Target, Arabidopsis thaliana homoarginine-6-hydroxylase 2-ODD-C23.2: MVIYHRKVVFTYVRAKRFYHFLNIEMVTDFKSLLPVIDISPLLAKCDDFDMAEDAGVVEVVGKLDRACRDVGFFYVIGHGISDDLINKVKEMTHQFFELPYEEKLKIKITPTAGYRGYQRIGVNFTSGKQDMHEAIDCYREFKQGKHGDIGKVLEGPNQWPGNPQEYKDLMEKYIKLCTDLSRNILRGISLALGGSPYEFEGKMLRDPFWVMRIIGYPGVNQENVIGCGAHTDYGLLTLINQDDDKTALQVKNVDGDWIPAIPIPGSFICNIGDMLTILSNGVYQSTLHKVINNSPKYRVCVAFFYETNFEAEVEPLDIFKEKHPRKETSQVAKRVVYGQHLINKVLTTFANLVENS

Starting design, an 88-residue helical minibinder: SEELIEQAEWLLLEVKYLIFEARMLMEQGDLEEARRLLQEATELINKAQEIVDRALKLNPDSEEAKRLLEEVKKLIDRLEQLLEEIKN

In silico complex, binder last:
Amino acid sequence: MVIYHRKVVFTYVRAKRFYHFLNIEMVTDFKSLLPVIDISPLLAKCDDFDMAEDAGVVEVVGKLDRACRDVGFFYVIGHGISDDLINKVKEMTHQFFELPYEEKLKIKITPTAGYRGYQRIGVNFTSGKQDMHEAIDCYREFKQGKHGDIGKVLEGPNQWPGNPQEYKDLMEKYIKLCTDLSRNILRGISLALGGSPYEFEGKMLRDPFWVMRIIGYPGVNQENVIGCGAHTDYGLLTLINQDDDKTALQVKNVDGDWIPAIPIPGSFICNIGDMLTILSNGVYQSTLHKVINNSPKYRVCVAFFYETNFEAEVEPLDIFKEKHPRKETSQVAKRVVYGQHLINKVLTTFANLVENS
Amino acid sequence: SEELIEQAEWLLLEVKYLIFEARMLMEQGDLEEARRLLQEATELINKAQEIVDRALKLNPDSEEAKRLLEEVKKLIDRLEQLLEEIKN
Repeated sequence: MVIYHRKVVFTYVRAKRFYHFLNIEMVTDFKSLLPVIDISPLLAKCDDFDMAEDAGVVEVVGKLDRACRDVGFFYVIGHGISDDLINKVKEMTHQFFELPYEEKLKIKITPTAGYRGYQRIGVNFTSGKQDMHEAIDCYREFKQGKHGDIGKVLEGPNQWPGNPQEYKDLMEKYIKLCTDLSRNILRGISLALGGSPYEFEGKMLRDPFWVMRIIGYPGVNQENVIGCGAHTDYGLLTLINQDDDKTALQVKNVDGDWIPAIPIPGSFICNIGDMLTILSNGVYQSTLHKVINNSPKYRVCVAFFYETNFEAEVEPLDIFKEKHPRKETSQVAKRVVYGQHLINKVLTTFANLVENS
Repeated sequence: SEELIEQAEWLLLEVKYLIFEARMLMEQGDLEEARRLLQEATELINKAQEIVDRALKLNPDSEEAKRLLEEVKKLIDRLEQLLEEIKN
């Protein structure tokens, strides 16, 4: 059993070799596969002052650069977060979504709850299309008054499920680990862009806000049910922890084709967001992706969004403007205040939720 | 307190950035500019050490402040090593 599962976990490269060995024809175009990046060499050295010179780090950085220039999505293995924790997050999330509707509503999203909490199936829309999922929205908690008038609407604690009882403690541990992992991956991405390791830890970036969406996709008997419509992520980096048994996430590649993100057990799927596109001076482009459900099984996806500081005025970093100058016909990225955009989206999303209830 | 820890973390990040730039300059043979950056980093790390020492006086059990103190010591040793390399 364990040996079989470990062979499956090593699947991306080994699956191609395994199918070739058995002389099984694969329809898969190699351009339709997302990169698998073992980041353990990066993590082993990410706190070392000389990390940029380590041969293992250099190799990981090269893979990150290629992935971010191409599709903007990749699997992360060797990340150091235990399989037990990753699976427990999904198991407890399954348990919560299996509760009666009335129990889930005890933590429903409201303005007085800081726009944090549960959203029922069918009330979310992406680009005007209904999303067939339910969710819990969570945001980084902060002290009252820290982010001024703009932040007031999001003040207060997250609404964690009380059943299962350990849910809050598990998720808070998980969030800490995801925050640290994201920071360390961003050190590799900073090196890939030709900067120091620390370009994404500057004054407006060193105290990142985060968003977590805990998503349940009901099973369907129809083909091509929209679980989540096509979108890009707003922040810097997203870590996706999803159920392993069916492919539903699709990613738009540079040729304009939708390719599947086939689950790899024990991995995170990782992608870049709009703020990273701006900060990199357009070198790395955030990627359209969607969830199309064709499975009769209920699926859980826990998405962690690593963002900028709440107050960040986001513009291209000077070092990346120098190293990757734009063509004269390119528009200079508009200055974006992250917190203002987040609040506008939160309020718009909630207004649409109420209107469509 | 948390304010002192944040100040020290900010200074240490700047020191790490200056060391990185100085090493790139040393590889390019621009030893005068590299020395200037390392001297600036030395001034910043000494300031960071004072701030961490103050944080430890306020809370001797702070794991964050203990971590920062260890980082300060490592950066001081690294700076001394790099400045000696420039002389040779």

The site on the target consists largely of loops. One stretch places Phe49 among the acidic Asp47, Asp50 and Glu53; another runs from Gly195 through Tyr198 to Arg206 and Asp207. Arg140, Lys176, Arg183 and Arg187 add positive charge. All structures and binding outcomes here are predictions, with no measurements behind them. Each mutant is made from and compared with the template, the best design up to that point.

## Mutant 1: E6R

Glu6 lies in helix 1 of the starting binder, which cannot be placed reliably on the target. E6R is predicted to strengthen binding greatly and becomes the template. Arg6 sits near the target's Arg140 and Lys146, both also positive, so its contacts do not explain the gain.

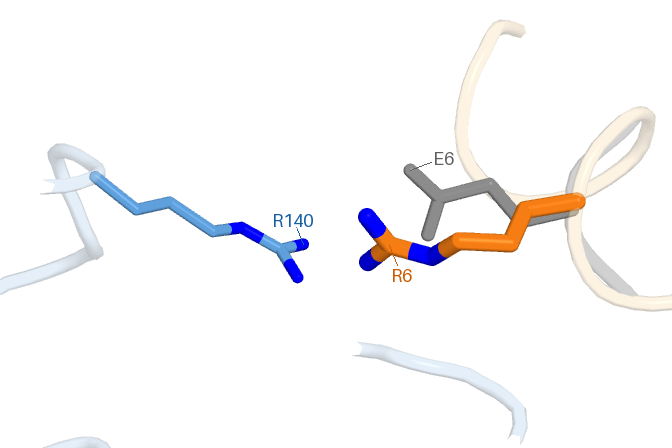
E6R and target Arg140, with the old binder laid onto the new pose (old side chain gray, new one orange, target residues blue). In every panel, a dashed line is a polar contact in that particular model; the text counts only contacts that most of the models share.

## Mutant 2: R6K/R67E

These mutations replace Arg6, near the target's Arg140 and Lys146, and Arg67, a helix 3 residue without a stable target partner. The mutant ranks slightly lower and is set aside. Neither new residue holds a contact, and binder Leu13 leaves target Arg206, which may account for the small difference.

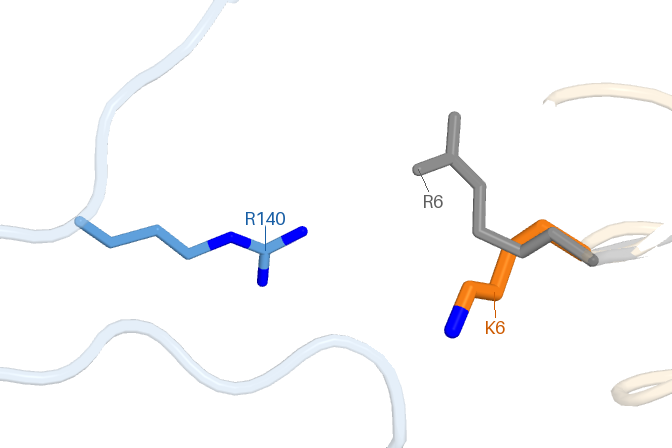
R6K, shown with target Arg140.

## Mutant 3: Y17H/R23N

In helix 1, Tyr17 rests against target Ser196, and Arg23 forms salt bridges with target Asp50 and Glu53. The result is a probable loss in predicted binding, so the template stays. His17 hydrogen-bonds to target Ser196 and the Tyr198 backbone, and binder Phe20 gains packing, but Asn23 only grazes target Glu53. Binder Trp10 and Leu13 also lose contacts. The missing salt bridges may outweigh what is gained.

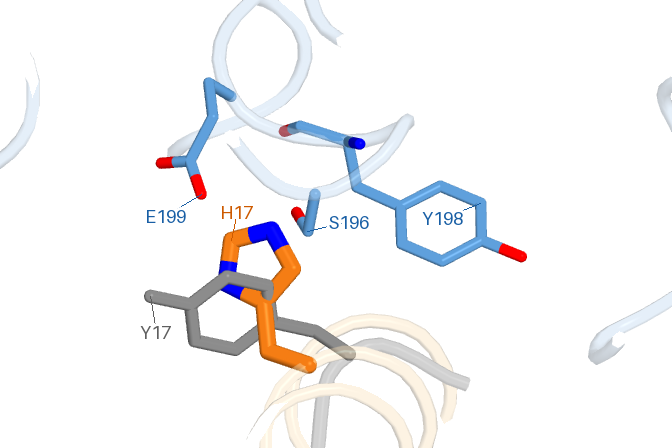
Y17H with target Ser196, Tyr198 and Glu199.

## Mutant 4: R6K/M24Y

Arg6, near target Arg140 and Lys146, changes alongside Met24, which has no lasting contact. The pair is computed to be strongly unfavorable and is dropped. The binder loses its defined placement, leaving no contacts to interpret. Since the earlier Lys6 mutant remains docked, the bulky tyrosine is the likelier cause.

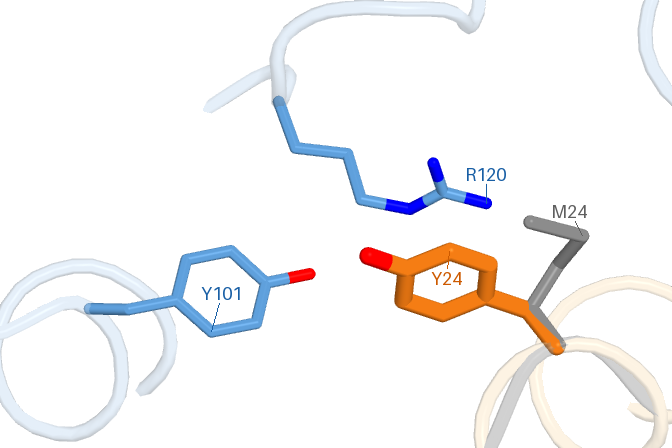
M24Y with target Tyr101 and Arg120, the old binder superposed on the new pose.

## Mutant 5: R6K/R23K

Lysine replaces both Arg6, beside the target's basic pair, and Arg23, which bridges to target Asp50 and Glu53. A slight predicted gain makes this the template. Lys23 keeps both salt bridges, while Lys6 stays clear of target Arg140 and Lys146, perhaps easing repulsion.

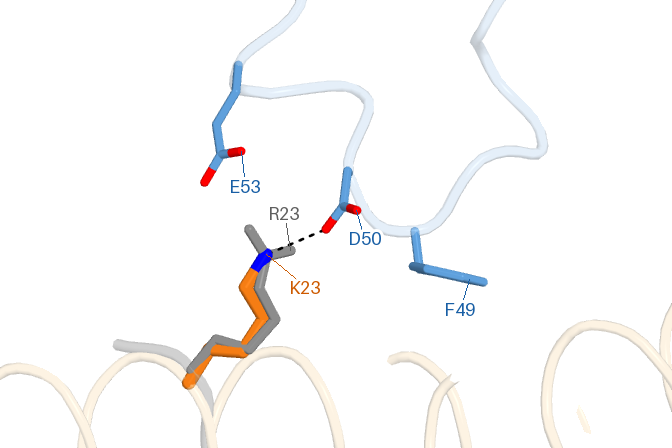
R23K with target Phe49, Asp50 and Glu53.

## Mutant 6: F20L/K23R

Phe20 in helix 1 lies against target Ser196 and Pro197; Lys23 pairs with target Asp50 and Glu53. The mutant is predicted to bind far worse and is discarded. No reliable binding mode remains. Earlier templates tolerate Arg23, which suggests that leucine cannot replace the broad aromatic face against this loop.

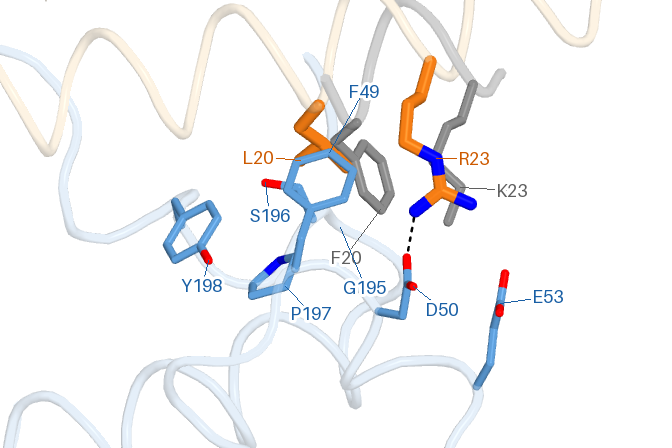
F20L/K23R with target Phe49, Asp50, Glu53 and Gly195 through Tyr198.

## Mutant 7: Y17F/K23R

Tyr17, touching target Ser196, loses its hydroxyl, and the doubly salt-bridged Lys23 becomes arginine. This combination ranks lower and is not kept. Phe17 shifts onto target Tyr198, Glu199 and Gly202, and Arg23 bridges only to target Glu53. Either the displaced ring or the lost bridge could be responsible.

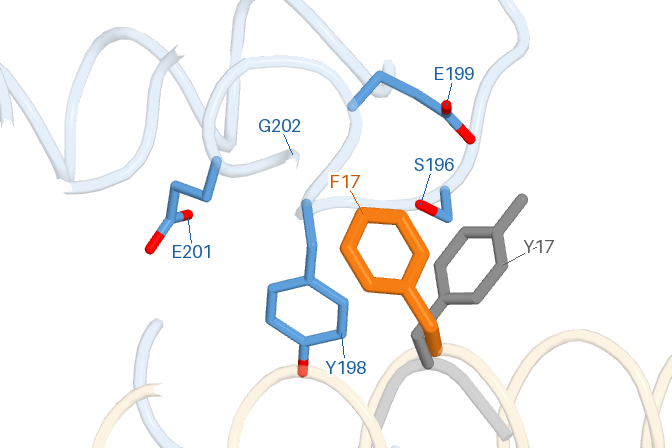
Y17F with target Ser196, Tyr198, Glu199, Glu201 and Gly202.

## Mutant 8: E21L/K23R

Glu21 in helix 1 has no regular partner, whereas Lys23 engages target Asp50 and Glu53. Predicted binding is essentially unchanged, and the template stands. Leu21 finds no partner either, and Arg23 retains only the Glu53 bridge, suggesting that K23R costs little.

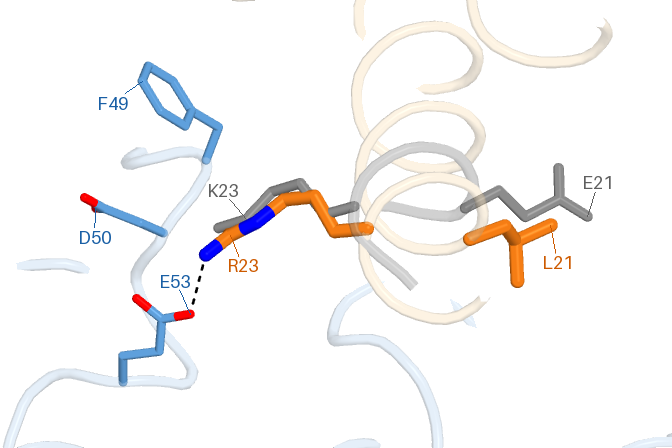
E21L/K23R with target Phe49, Asp50 and Glu53.

## Mutant 9: E9W/K23R

The same change to the salt-bridged Lys23 accompanies replacement of Glu9, which holds no target contact. The mutations are predicted to weaken binding and are left behind. Trp9 merely brushes target Arg183 and Arg187, Arg23 keeps one bridge, and binder Lys6 and Glu27 approach like charges. An acid probably suits this basic patch better than a large neutral ring.

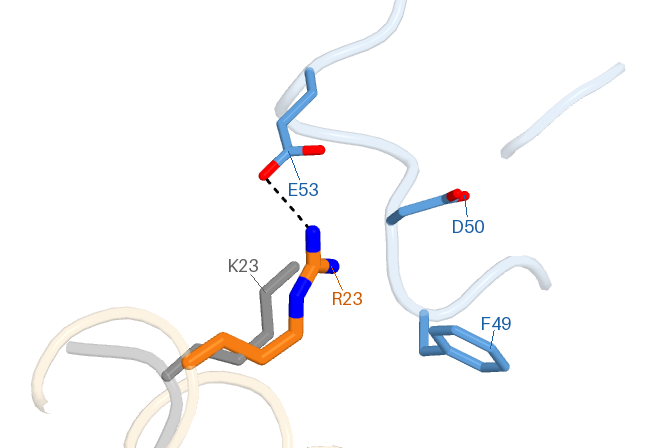
K23R with target Phe49, Asp50 and Glu53.

## Mutant 10: I19M/K23R

Ile19 in helix 1 makes no consistent contact; Lys23 again starts with two salt bridges. This pair is computed to be favorable and becomes the template. Met19 and Arg23 both meet target Phe49, and Arg23 bridges to target Glu53. In binder helix 3, Leu82 replaces Leu75 against Phe49. Fuller burial of that ring is a plausible reason.

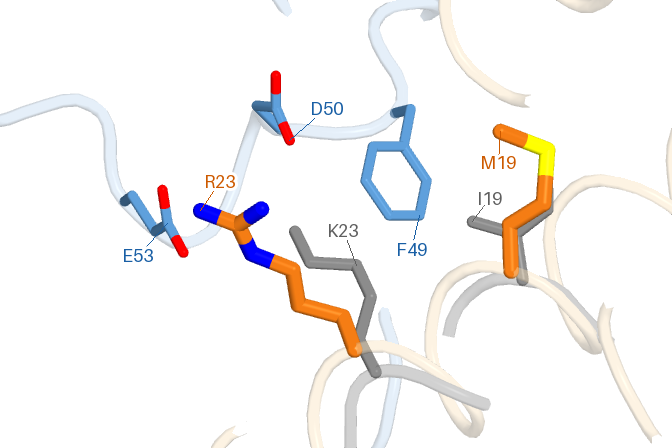
I19M/K23R with target Phe49, Asp50 and Glu53.

## Mutant 11: L13V/E14D

Two helix 1 side chains are shortened: Leu13, which contacts target Tyr198, Glu201 and Arg206, and the unpaired Glu14. The predicted gain is large, and both mutations enter the template. Val13 keeps target Tyr198 and Glu201, while Asp14 forms a salt bridge with target Arg206. Binder Lys16 now reaches target Phe49 and the Asp47 backbone. Valine may leave room for the new bridge, although neither mutation is tested alone.

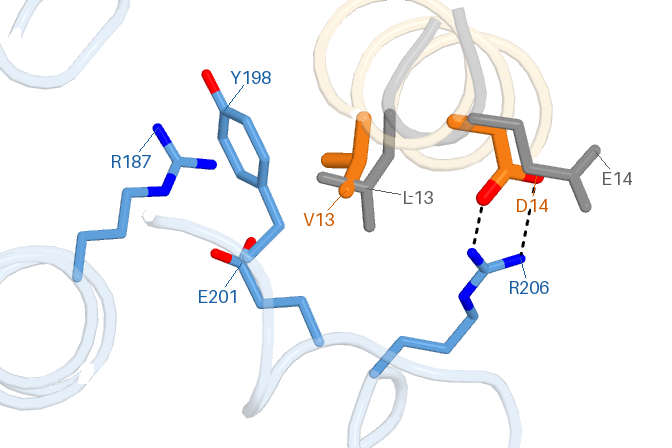
L13V/E14D with target Arg187, Tyr198, Glu201 and Arg206.

## Mutant 12: V13L/D14E/M19L

Val13 touches target Tyr198 and Glu201, Asp14 pairs with target Arg206, and Met19 covers target Phe49. The triple mutant ranks far lower and is rejected. Leu19 still reaches Phe49, but Leu13 loses Tyr198, Glu14 makes no bridge, and binder Trp10 loses its hydrogen bond to the Arg206 backbone. The longer side chains at 13 and 14 seem to spoil the fit.

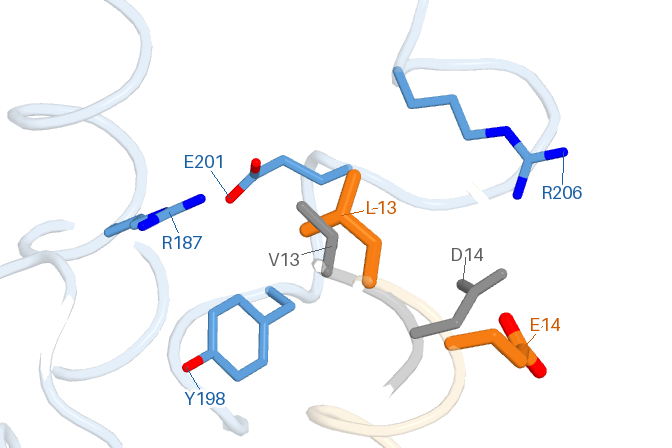
V13L/D14E with target Arg187, Tyr198, Glu201 and Arg206.

## Mutant 13: V13L/D14E/M19F

The same two reversions, facing target Tyr198, Glu201 and Arg206, now come with phenylalanine in place of Met19 at target Phe49. A large predicted loss leaves the template intact. Leu13 keeps valine's partners, but Glu14 scarcely reaches Arg206 and Phe19 makes no stable contact. Binder Trp10 and Lys16 lose their hydrogen bonds to the target backbone. The missing Arg206 bridge is a likely cause shared with the preceding mutant.

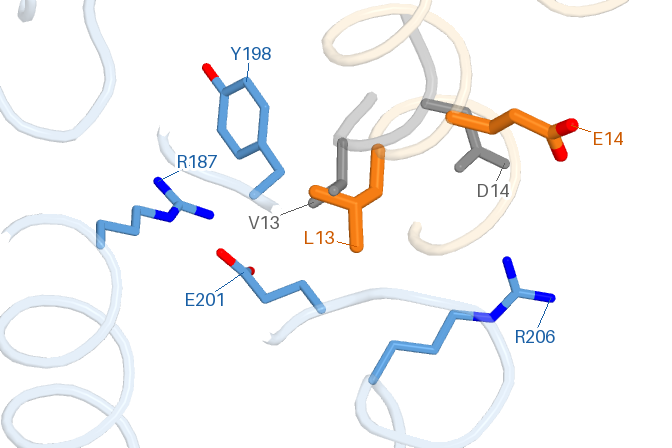
V13L/D14E in this mutant, with target Arg187, Tyr198, Glu201 and Arg206.

## Mutant 14: E9D/E21Y

Glu9 remains unpaired, and Glu21 now lies near the similarly charged target Glu199. The mutations are computed to be about neutral and are not adopted. Asp9 lightly touches target Arg183, and Tyr21 hydrogen-bonds to target Glu199 and the Ser196 backbone. Contacts lost by binder Trp10, Lys16 and Tyr17 may cancel these additions.

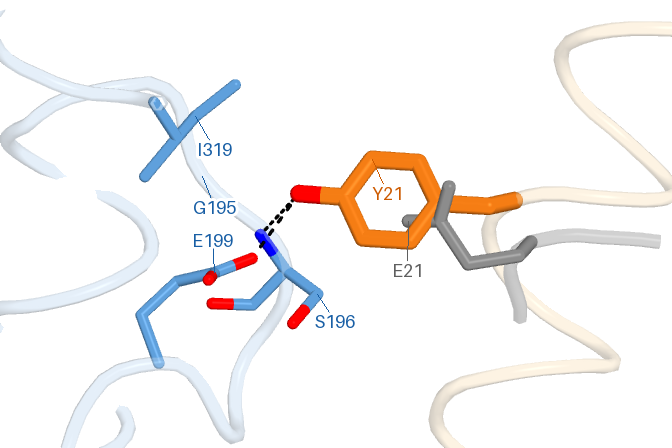
E21Y with target Gly195, Ser196, Glu199 and Ile319.

## Mutant 15: E9D/M19I/L75A

Met19 rests on target Phe49, while Glu9 and helix 3's Leu75 lack persistent contacts. The mutant is predicted to bind better and becomes the template. Asp9 forms a salt bridge with target Arg183, and both Ile19 and Ala75 contact Phe49 as binder Leu82 leaves it. The bridge and a closer fit around the ring may both contribute; their effects are not separated.

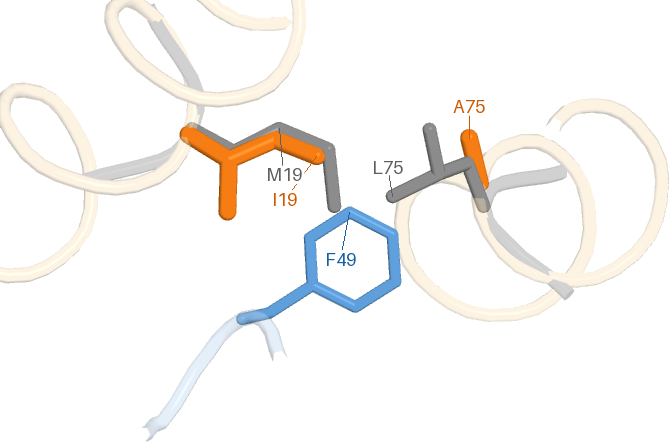
M19I/L75A with target Phe49, the old binder overlaid on the new pose.

## Final design

Mutant 15 is the overall best, with a confidently modelled interface and far stronger predicted binding than the start. Its net mutations are E6K/E9D/L13V/E14D/L75A.

Final sequence: SEELIKQADWLLVDVKYLIFEARMLMEQGDLEEARRLLQEATELINKAQEIVDRALKLNPDSEEAKRLLEEVKKAIDRLEQLLEEIKN

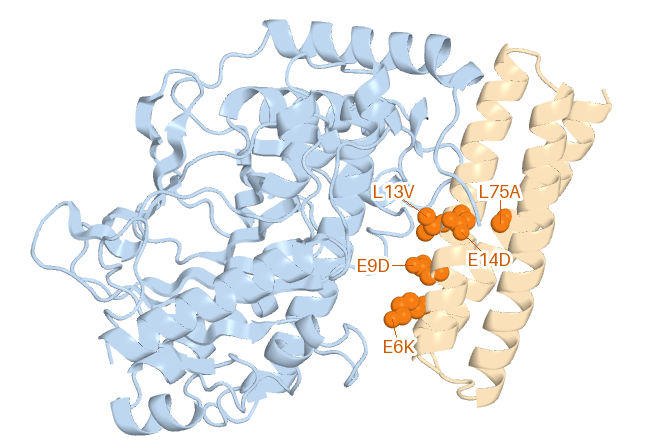
The final complex, with the target pale blue, the binder pale orange and side chains that differ from the start as orange spheres.

## What the predictions favor

Binder helix 1 carries most of the interface. The predictions favor short acids at 9 and 14 for target Arg183 and Arg206, with a compact valine at 13 against target Tyr198 and Glu201. They also favor aromatic residues along the loops: Trp10 on target Arg206 and Asp207, Tyr17 on Ser196, and Phe20 on Ser196 and Pro197.

Positive binder side chains answer the target's acids: Lys6 at Asp207, Lys16 at Asp47, and arginine or lysine at 23 for Asp50 and Glu53. Target Phe49 is enclosed by binder Lys16, Ile19, Ala75 and Arg78, while binder Glu64 pairs with target Lys176.

Changes to avoid, each seen only in combination, are lengthening residues 13 and 14, replacing Tyr17 or Phe20, removing the charge at 23, and placing large aromatics at 9, 19 or 24.